# Nanobody substitutions against YuxK

The target is the DCC family thiol-disulfide oxidoreductase YuxK from Alphaproteobacteria.

Target sequence: MTHDNAVTAYFDGLCPICVHEMAHYAQAAPALIQLHDCNGEIPDDIDRDSALASLHVRLPDGAIVDGWLAFIAIWERMPGRHWRWLAALTRPAPIRIPLNRIYLWLAPYRPRRNCRDGVCATDRR

Starting nanobody, numbered sequentially: QLQLVESGGGLVQAGGSMRLSCAASRNVDLLYAGWHRQAPGKQRELVAKIIATYIYYADSVKGRFTISRDNTKNTVYLQMNSLKVEDTAVYYCAALAGDDLDDYWGQGTQVTVSS

The predicted pose of the binder on its target:
Amino acid sequence: MTHDNAVTAYFDGLCPICVHEMAHYAQAAPALIQLHDCNGEIPDDIDRDSALASLHVRLPDGAIVDGWLAFIAIWERMPGRHWRWLAALTRPAPIRIPLNRIYLWLAPYRPRRNCRDGVCATDRR
Amino acid sequence: QLQLVESGGGLVQAGGSMRLSCAASRNVDLLYAGWHRQAPGKQRELVAKIIATYIYYADSVKGRFTISRDNTKNTVYLQMNSLKVEDTAVYYCAALAGDDLDDYWGQGTQVTVSS
């Protein structure tokens, strides 16, 4: 049964760090945080290149948020007070906007595996 | 080091069923697990994958194949039903280990579907 407050996170499944982080969120709050890998099928209202560049989250009302706002949406649904404090403390624009710029500046340097459509392994030579 | 050990392949008649298993050699969360296949003369292709709660299937196997994971046993399964001759391939298990964030592949298991 899906909660009225549930969100879907559209993430890069070829990025090991992204997979590790998203798996943690979905395991901690499986009724509230659903995952969708952007390297397969994606909804028409989400641009694949944009979703691979930054985290995108679909809110319960259908709206899409991205970047740091997408993380805030996830953290608001996590169990534990520290996640909600992280979301609340970083939500105000004077804090959120610089953090979002840092996130977007670092995102292209994240390790990605060189796979397409499900060939997703590092060669084990 | 982590090894992925595949089992369950072999010969099966068209319309039959087969279950492949992929077990990790140590107790670790498999954050990504997937099955790929390579038919003779063709490129390796993704068949199915599971990332936490997200499951994906290739269009050619939707409704016939089911990927699953035993959370208590570092094991991923591929249940293959209504097998076709076109499903004949070497099937490879691939996984992302949660403790070192590295990719691992199995050695492959042959699945042959006879008419």
């Amino acid at each position: 049964m899906t909660h009225d407050n549930a969100v879907t996170a559209y993430f890069d499944g070829l990025c090991p760090i992204c997979v590790h982080e998203m798996a943690h969120y979905a395991q901690a709050a499986p009724a509230l945080i659903q995952l969708h890998d952007c390297n397969g099928e994606i909804p028409d209202d989400i641009d694949r290149d944009s979703a691979l560049a930054s985290l995108h989250v679909r809110l319960p009302d259908g709206a899409i948020v991205d970047g740091w706002l997408a993380f805030i949406a996830i953290w608001e649904r996590m169990p534990g007070r520290h996640w909600r404090w992280l979301a609340a403390l970083t939500r105000p624009a004077p804090i959120r906007i610089p953090l979002n710029r840092i996130y977007l500046w670092l995102a292209p340097y994240r390790p990605r595996r060189n796979c397409r459509d499900g060939v997703c392994a590092t060669d084990r030579r | 080091q982590l090894q992925l050990v595949e089992s369950g392949g072999g010969l099966v008649q068209a319309g039959g069923s087969m279950r492949l298993s992929c077990a990790a050699s140590r107790n670790v969360d498999l954050l990504y697990a997937g099955w790929h296949r390579q038919a003779p003369g063709k490129q390796r292709e993704l068949v199915a994958k599971i990332i936490a709660t997200y499951i994906y299937y290739a269009d050619s196997v939707k409704g016939r194949f089911t990927i699953s994971r035993d959370n208590t046993k570092n094991t991923v399964y591929l249940q293959m039903n209504s097998l076709k001759v076109e499903d004949t391939a070497v099937y490879y298990c691939a996984a992302l280990a949660g403790d070192d964030l590295d990719d691992y592949w199995g050695q492959g298991t042959q699945v042959t579907v006879s008419s």

All structures and outcomes here come from computational predictions of the interface, not from measurements.

## Tyr32Phe + Asp103Thr

With the starting nanobody as the template, what happens when CDR1 loses a hydroxyl and CDR3 a charge?

Result: The pair is computed to be strongly unfavorable, with no reliable pose. Asp103 normally packs against target Arg113 and Thr122 and forms a salt bridge with the arginine, which threonine cannot replace. Tyr32 only grazes the target, although its substitution may contribute.

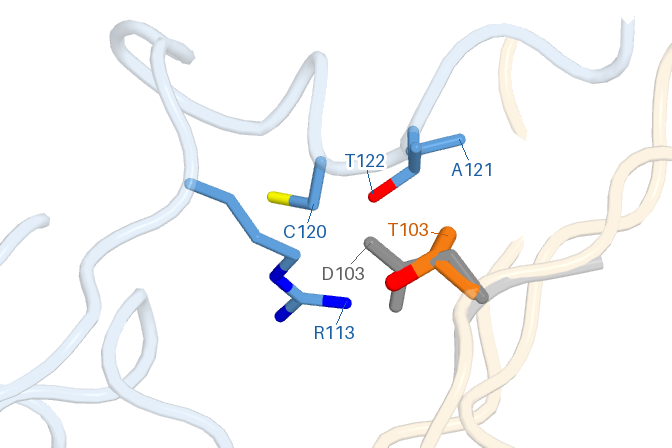
Asp103Thr overlaid on the template pose, with the old side chain gray, the new one orange and target residues, including Arg113 and Thr122, blue. Only one of the repeated predictions is pictured each time, with dashes for its possible hydrogen bonds; a bond that most other predictions lack is treated as absent in the text.

## Asp103Tyr

How does tyrosine alone fare at this CDR3 position?

Result: It is computed to be very unfavorable. The nanobody cannot be placed confidently, suggesting that a bulky, neutral ring is a poor replacement for the carboxylate facing target Arg113.

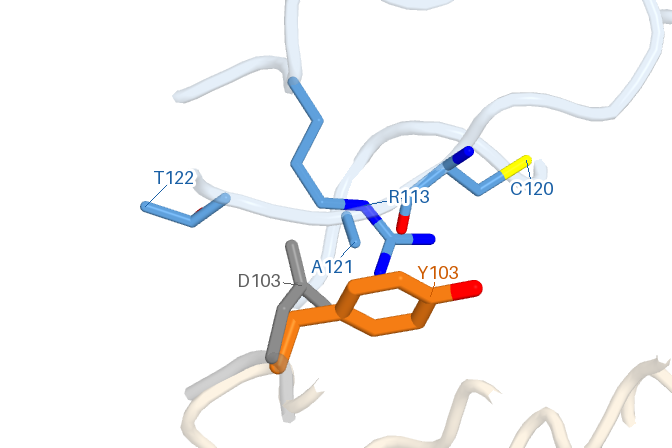
Asp103Tyr overlaid near target Arg113 and Thr122.

## Tyr32Met + Ala52Trp + Asp103Ser

What follows from one substitution in each CDR?

Result: The computed effect is strongly unfavorable, leaving no dependable pose. Serine cannot keep the salt bridge to target Arg113, and tryptophan may crowd target Ala23, where the small Ala52 rests. Neither cause is isolated.

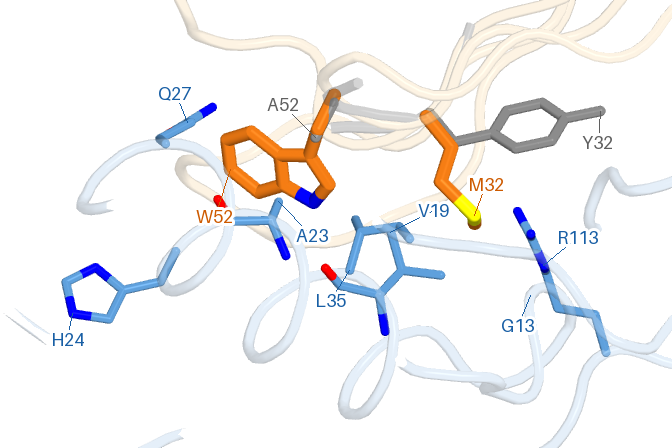
Ala52Trp and Tyr32Met overlaid near target Val19, Ala23 and Arg113.

## Leu31Gly + Ile51Leu

What if CDR1 loses a side chain while one in CDR2 changes its branching?

Result: This mutant is computed to be highly unfavorable, and its placement is uncertain. In the template, Leu31 meets target His20 and Ile51 meets target Phe11. Glycine removes the first side chain, while leucine may fit the second site less well.

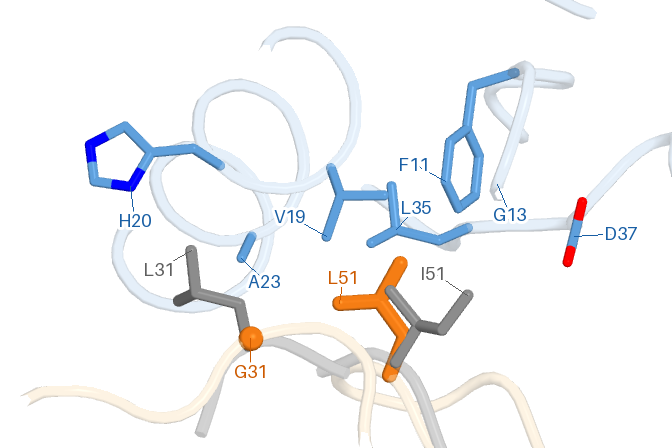
Ile51Leu and Leu31Gly near target Phe11 and His20.

## Ile51Leu + Leu101Phe + Asp103Phe

How does that CDR2 leucine fare alongside two phenylalanines in CDR3?

Result: Together they are computed to be strongly unfavorable, with no trustworthy pose. The charge pairing with target Arg113 is again removed, and packing against target Phe11 and His20, supplied by Ile51 and Leu101 respectively, may also suffer.

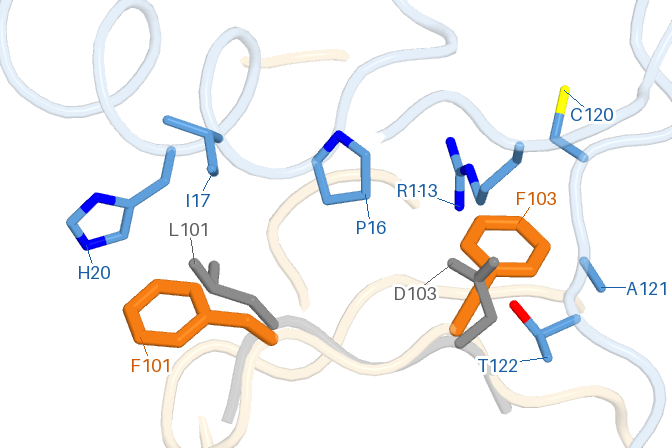
Leu101Phe and Asp103Phe overlaid near target His20 and Arg113.

## Thr53Val + Tyr54Asp + Tyr104His

What comes of changing two CDR2 neighbors and a CDR3 tyrosine?

Result: The set is computed to be very unfavorable, and no clear pose emerges. Tyr54 lies along target Leu35, His36 and Asp37, whereas Thr53 and Tyr104 make little contact. Replacing that ring with an acid beside target Asp37 is a plausible cause.

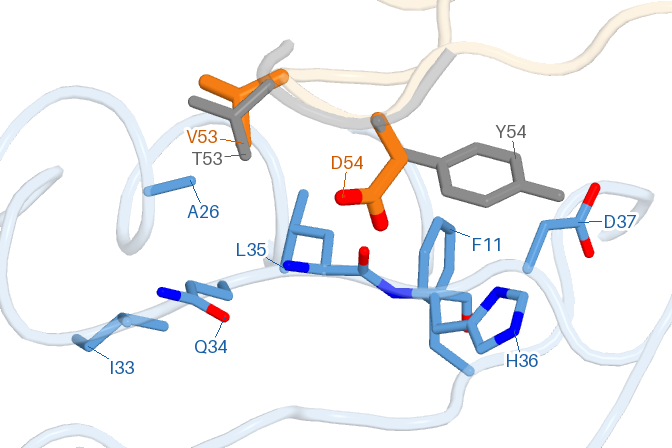
Tyr54Asp and Thr53Val overlaid near target Leu35, His36 and Asp37.

## Leu31Pro

What does proline do in CDR1?

Result: It is computed to be favorable, and this mutant becomes the template. Pro31 contacts target His20 as leucine does. In CDR3, the backbones of Ala97 and Asp100 gain hydrogen bonds to that histidine, and Leu101 reaches target Pro16. Proline's restricted backbone may help position the neighboring loops.

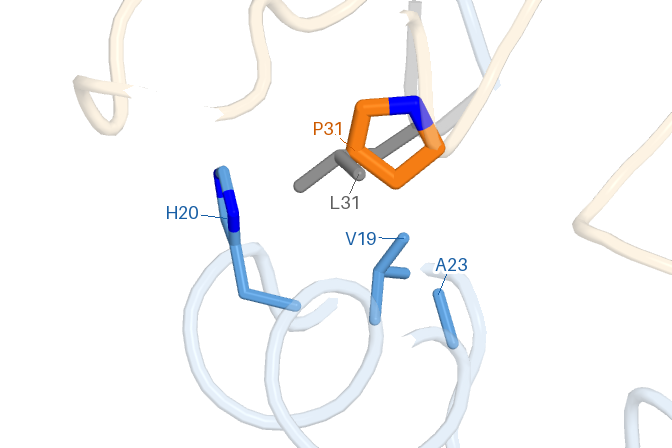
Leu31Pro near target Val19, His20 and Ala23.

## Tyr54His + Leu96Glu + Asp100Ser

What if CDR2 takes a histidine while CDR3 gains one acid and loses another?

Result: A strongly unfavorable effect is computed, without a reliable pose. Glutamate puts charge where Leu96 meets the nonpolar target Pro16 and Val19, which is probably costly. Histidine may also cover less of the target strand than Tyr54. Asp100 bonds through its backbone, which serine could in principle do too.

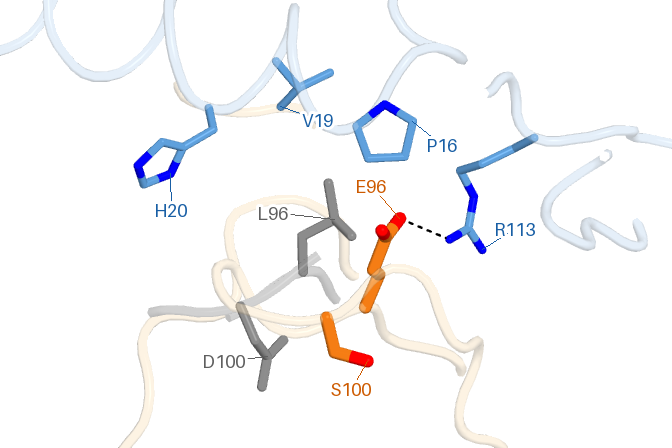
Leu96Glu and Asp100Ser near target Pro16, Val19 and His20.

## Thr53Ile + Gly98Phe

How do larger hydrophobic residues fare in CDR2 and CDR3?

Result: These are computed to be highly unfavorable, leaving the pose unresolved. Thr53 only brushes target Gln34 and Leu35, and Gly98 target His20, so lost contacts explain little. Crowding or altered loop shape is possible.

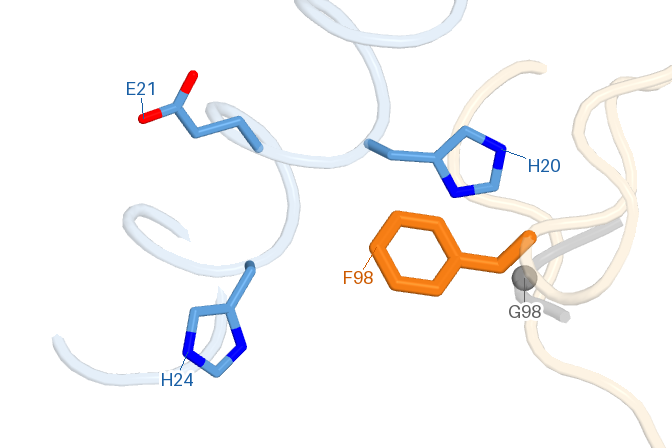
Gly98Phe overlaid near target His20, Glu21 and His24.

## Thr53Pro

What does proline do in CDR2?

Result: Here it is computed to be strongly unfavorable, with no dependable pose. The light contact of Thr53 with target Gln34 and Leu35 does not explain this. Proline may distort the backbone that presents Ile51 and Tyr54.

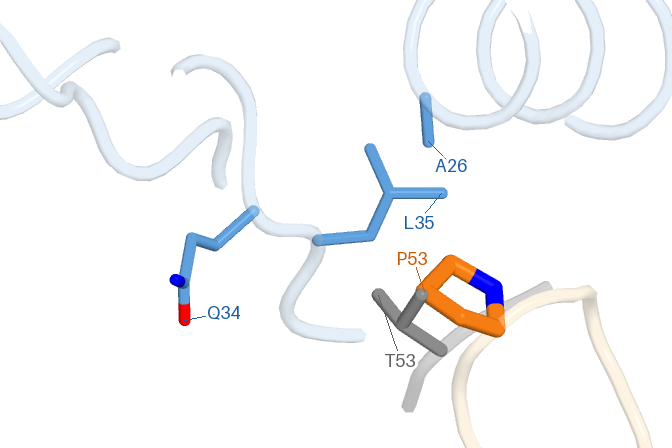
Thr53Pro near target Ala26, Gln34 and Leu35.

## Tyr32Met

What happens when a flexible chain replaces the CDR1 ring?

Result: The substitution is computed to be roughly neutral and is not kept. Tyrosine skims target Val19 and Arg113, and methionine skims target Val19 and Cys120. The Ala97 and Asp100 backbone hydrogen bonds to target His20 disappear, suggesting they are not essential.

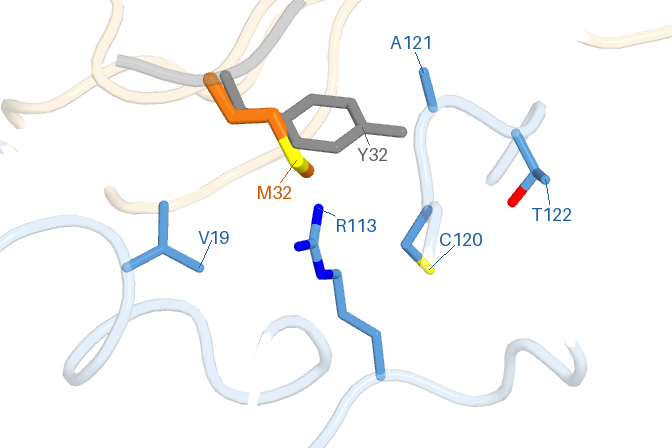
Tyr32Met near target Val19, Arg113 and Cys120.

## Leu96Asp

How does an acid alone fare at this CDR3 position?

Result: Aspartate is computed to be very unfavorable, and no convincing pose remains. As with the earlier glutamate mutant, the likely problem is a charge that prefers water replacing leucine's hydrophobic contact with target Pro16 and Val19.

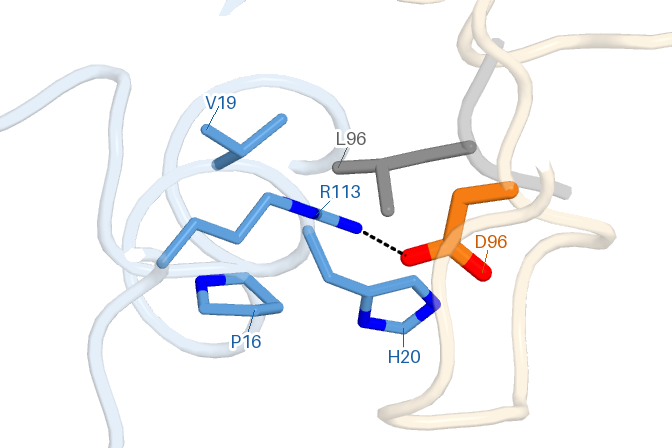
Leu96Asp near target Pro16 and Val19.

## Tyr32Lys + Tyr56Asp + Gly98Ser

What if tyrosines in CDR1 and CDR2 become charged residues and CDR3 gains a serine?

Result: The combination is computed to be favorable and becomes the template. Unlike the loosely placed tyrosine, Lys32 hydrogen-bonds to the backbone of target Gly13 and packs against target Val19. Asp56 and Ser98 make only glancing contacts. The pose shifts, bringing Ile51 against target Asp37, Leu96 against target His20, and the Leu101 backbone into a hydrogen bond with target Arg113. No single substitution can be credited.

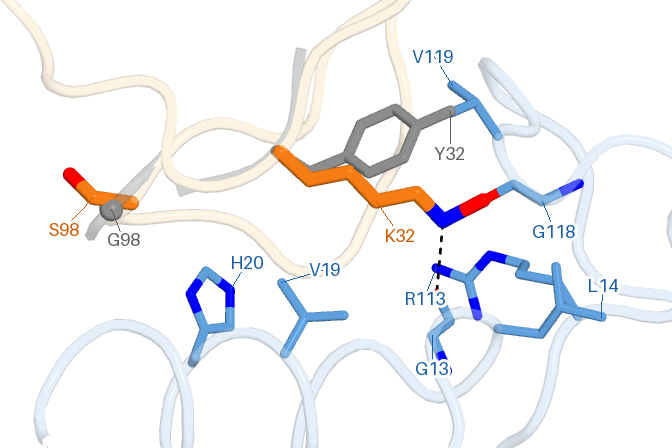
Tyr32Lys and Gly98Ser near target Gly13, Val19 and His20.

## Tyr54Trp

What is the effect of a larger ring in CDR2?

Result: Tryptophan is computed to be unfavorable. Both rings lie against target Leu35, His36 and Asp37, so the contacts do not explain the difference.

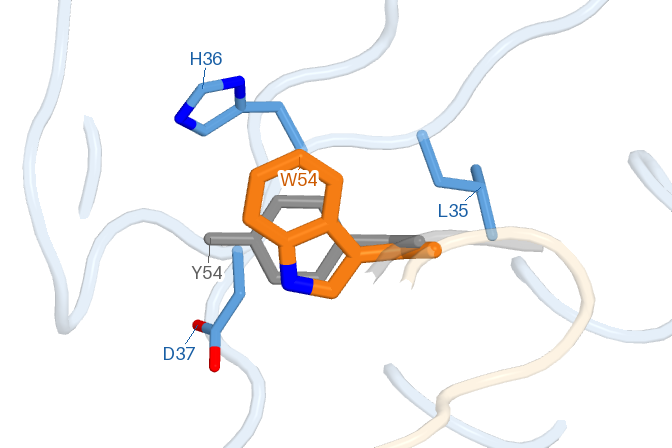
Tyr54Trp near target Leu35, His36 and Asp37.

## Lys32Glu + Asp100Tyr

What follows from reversing a CDR1 charge and removing one in CDR3?

Result: This pair is computed to be favorable and is carried forward as the template. Position 32 trades its contacts with target Gly13 and Val19 for a salt bridge to target Arg113. Position 100 loses its backbone bond to target His20 and only grazes target Arg124. As the pose moves, Pro31 meets target His20, framework Gln43 meets target Asp117, and Ile51 replaces Ala52 against target Ala23, while the packing recently gained by Ile51 and Leu96 is lost. A second acid at the arginine plausibly helps, but its effect is not isolated.

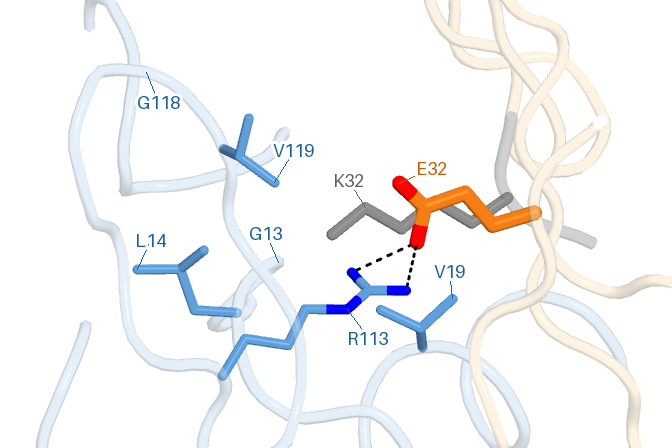
Lys32Glu near target Gly13, Val19 and Arg113.

## Tyr54Phe

What happens when the CDR2 ring loses its hydroxyl?

Result: The computed effect is about neutral, so the template keeps tyrosine. Phenylalanine covers the same target Leu35, His36 and Asp37, suggesting that the ring matters more than the hydroxyl. Thr53 gains a hydrogen bond to target Gln34, while Ile51 and Ala52 lose contact with target Ala23 and Ala26, respectively.

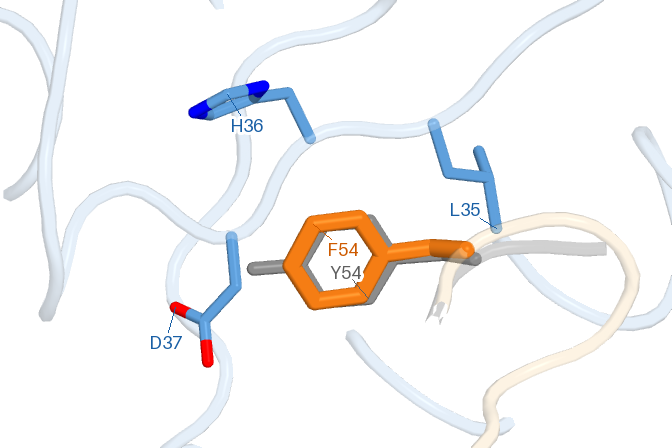
Tyr54Phe near target Leu35, His36 and Asp37.

## Lys49His

How does histidine compare with lysine in CDR2?

Result: It is computed to be strongly unfavorable. The salt bridge to target Asp37 dwindles to a faint contact, probably because histidine is shorter and mostly uncharged. Among other rearrangements, framework Gln43 and Arg44 lose their packing against target Asp117 and Val119.

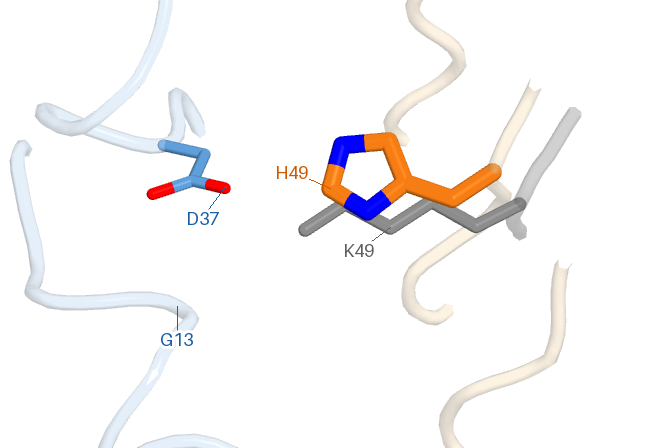
Lys49His near target Gly13 and Asp37.

## Pro31Ile + Asp103Trp

What comes of adding hydrophobic bulk to CDR1 and CDR3?

Result: The mutant is computed to be highly unfavorable. Ile31 keeps contact with target His20 and adds target Val19, but Trp103 lies against target Arg113 without a salt bridge. The pose shifts, and Ile51, Ala52 and framework Trp105 each lose a contact. The missing charge is a likely contributor.

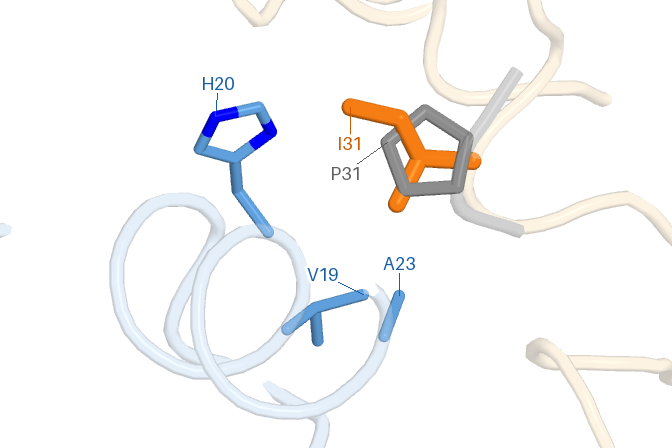
Pro31Ile near target Val19, His20 and Ala23.

## Thr53Phe + Tyr100Glu + Asp103Glu

What if CDR2 gains a ring and CDR3 takes two glutamates?

Result: The set is computed to be unfavorable. Phe53 packs against target Gln27 and Pro30, Glu100 restores the backbone bond to target His20, and Glu103 keeps the bridge to target Arg113 but loses contact with target Ala121. Other contacts are both gained and lost, leaving no clear cause.

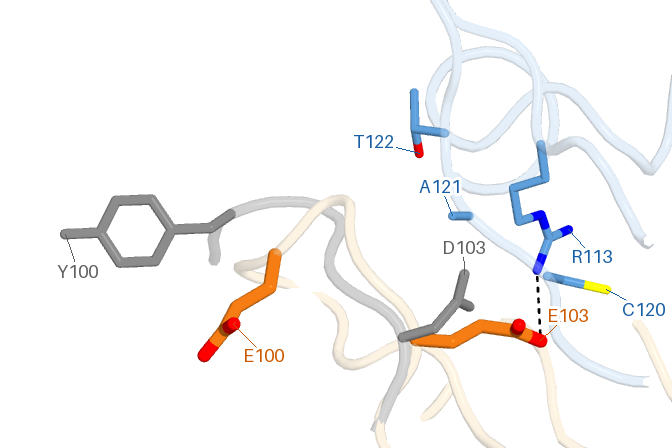
Asp103Glu and Tyr100Glu with target Arg113, Ala121 and Thr122.

## What the target wants

The best design is the Lys32Glu + Asp100Tyr mutant, computed to be far more favorable than the start, from which it differs by Leu31Pro + Tyr32Glu + Tyr56Asp + Gly98Ser + Asp100Tyr.

Final sequence: QLQLVESGGGLVQAGGSMRLSCAASRNVDLPEAGWHRQAPGKQRELVAKIIATYIDYADSVKGRFTISRDNTKNTVYLQMNSLKVEDTAVYYCAALASDYLDDYWGQGTQVTVSS

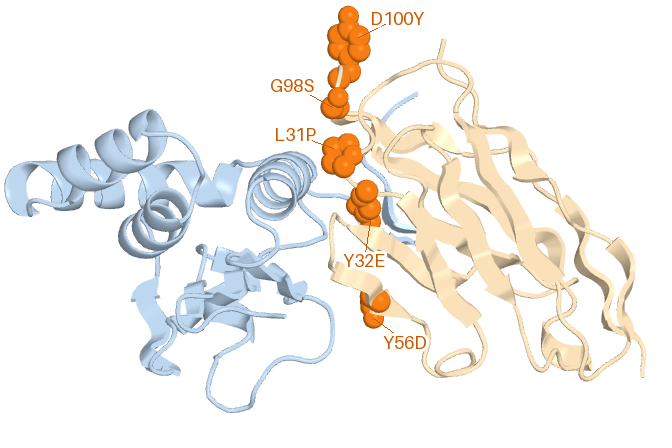
The final complex, with the target pale blue, the nanobody pale orange and side chains that differ from the start as orange spheres.

The predictions favor complementary charges: nanobody Glu32 and Asp103 at target Arg113, Lys49 at target Asp37, and the unvaried Asp102 at target Arg124. They also favor nonpolar cover for the target helix from Pro16 to Ala26, supplied by nanobody Pro31, Ile51, Ala52, Leu96 and Leu101. Tyrosine or phenylalanine at position 54 suits the target strand from Leu35 to Asp37, while framework Gln43, Arg44 and Trp105 add packing around target Asp117 and Val119.

On the nanobody, the predictions argue against removing the charge at 49 or 103, or placing an acid at 96, proline at 53 or tryptophan at 54.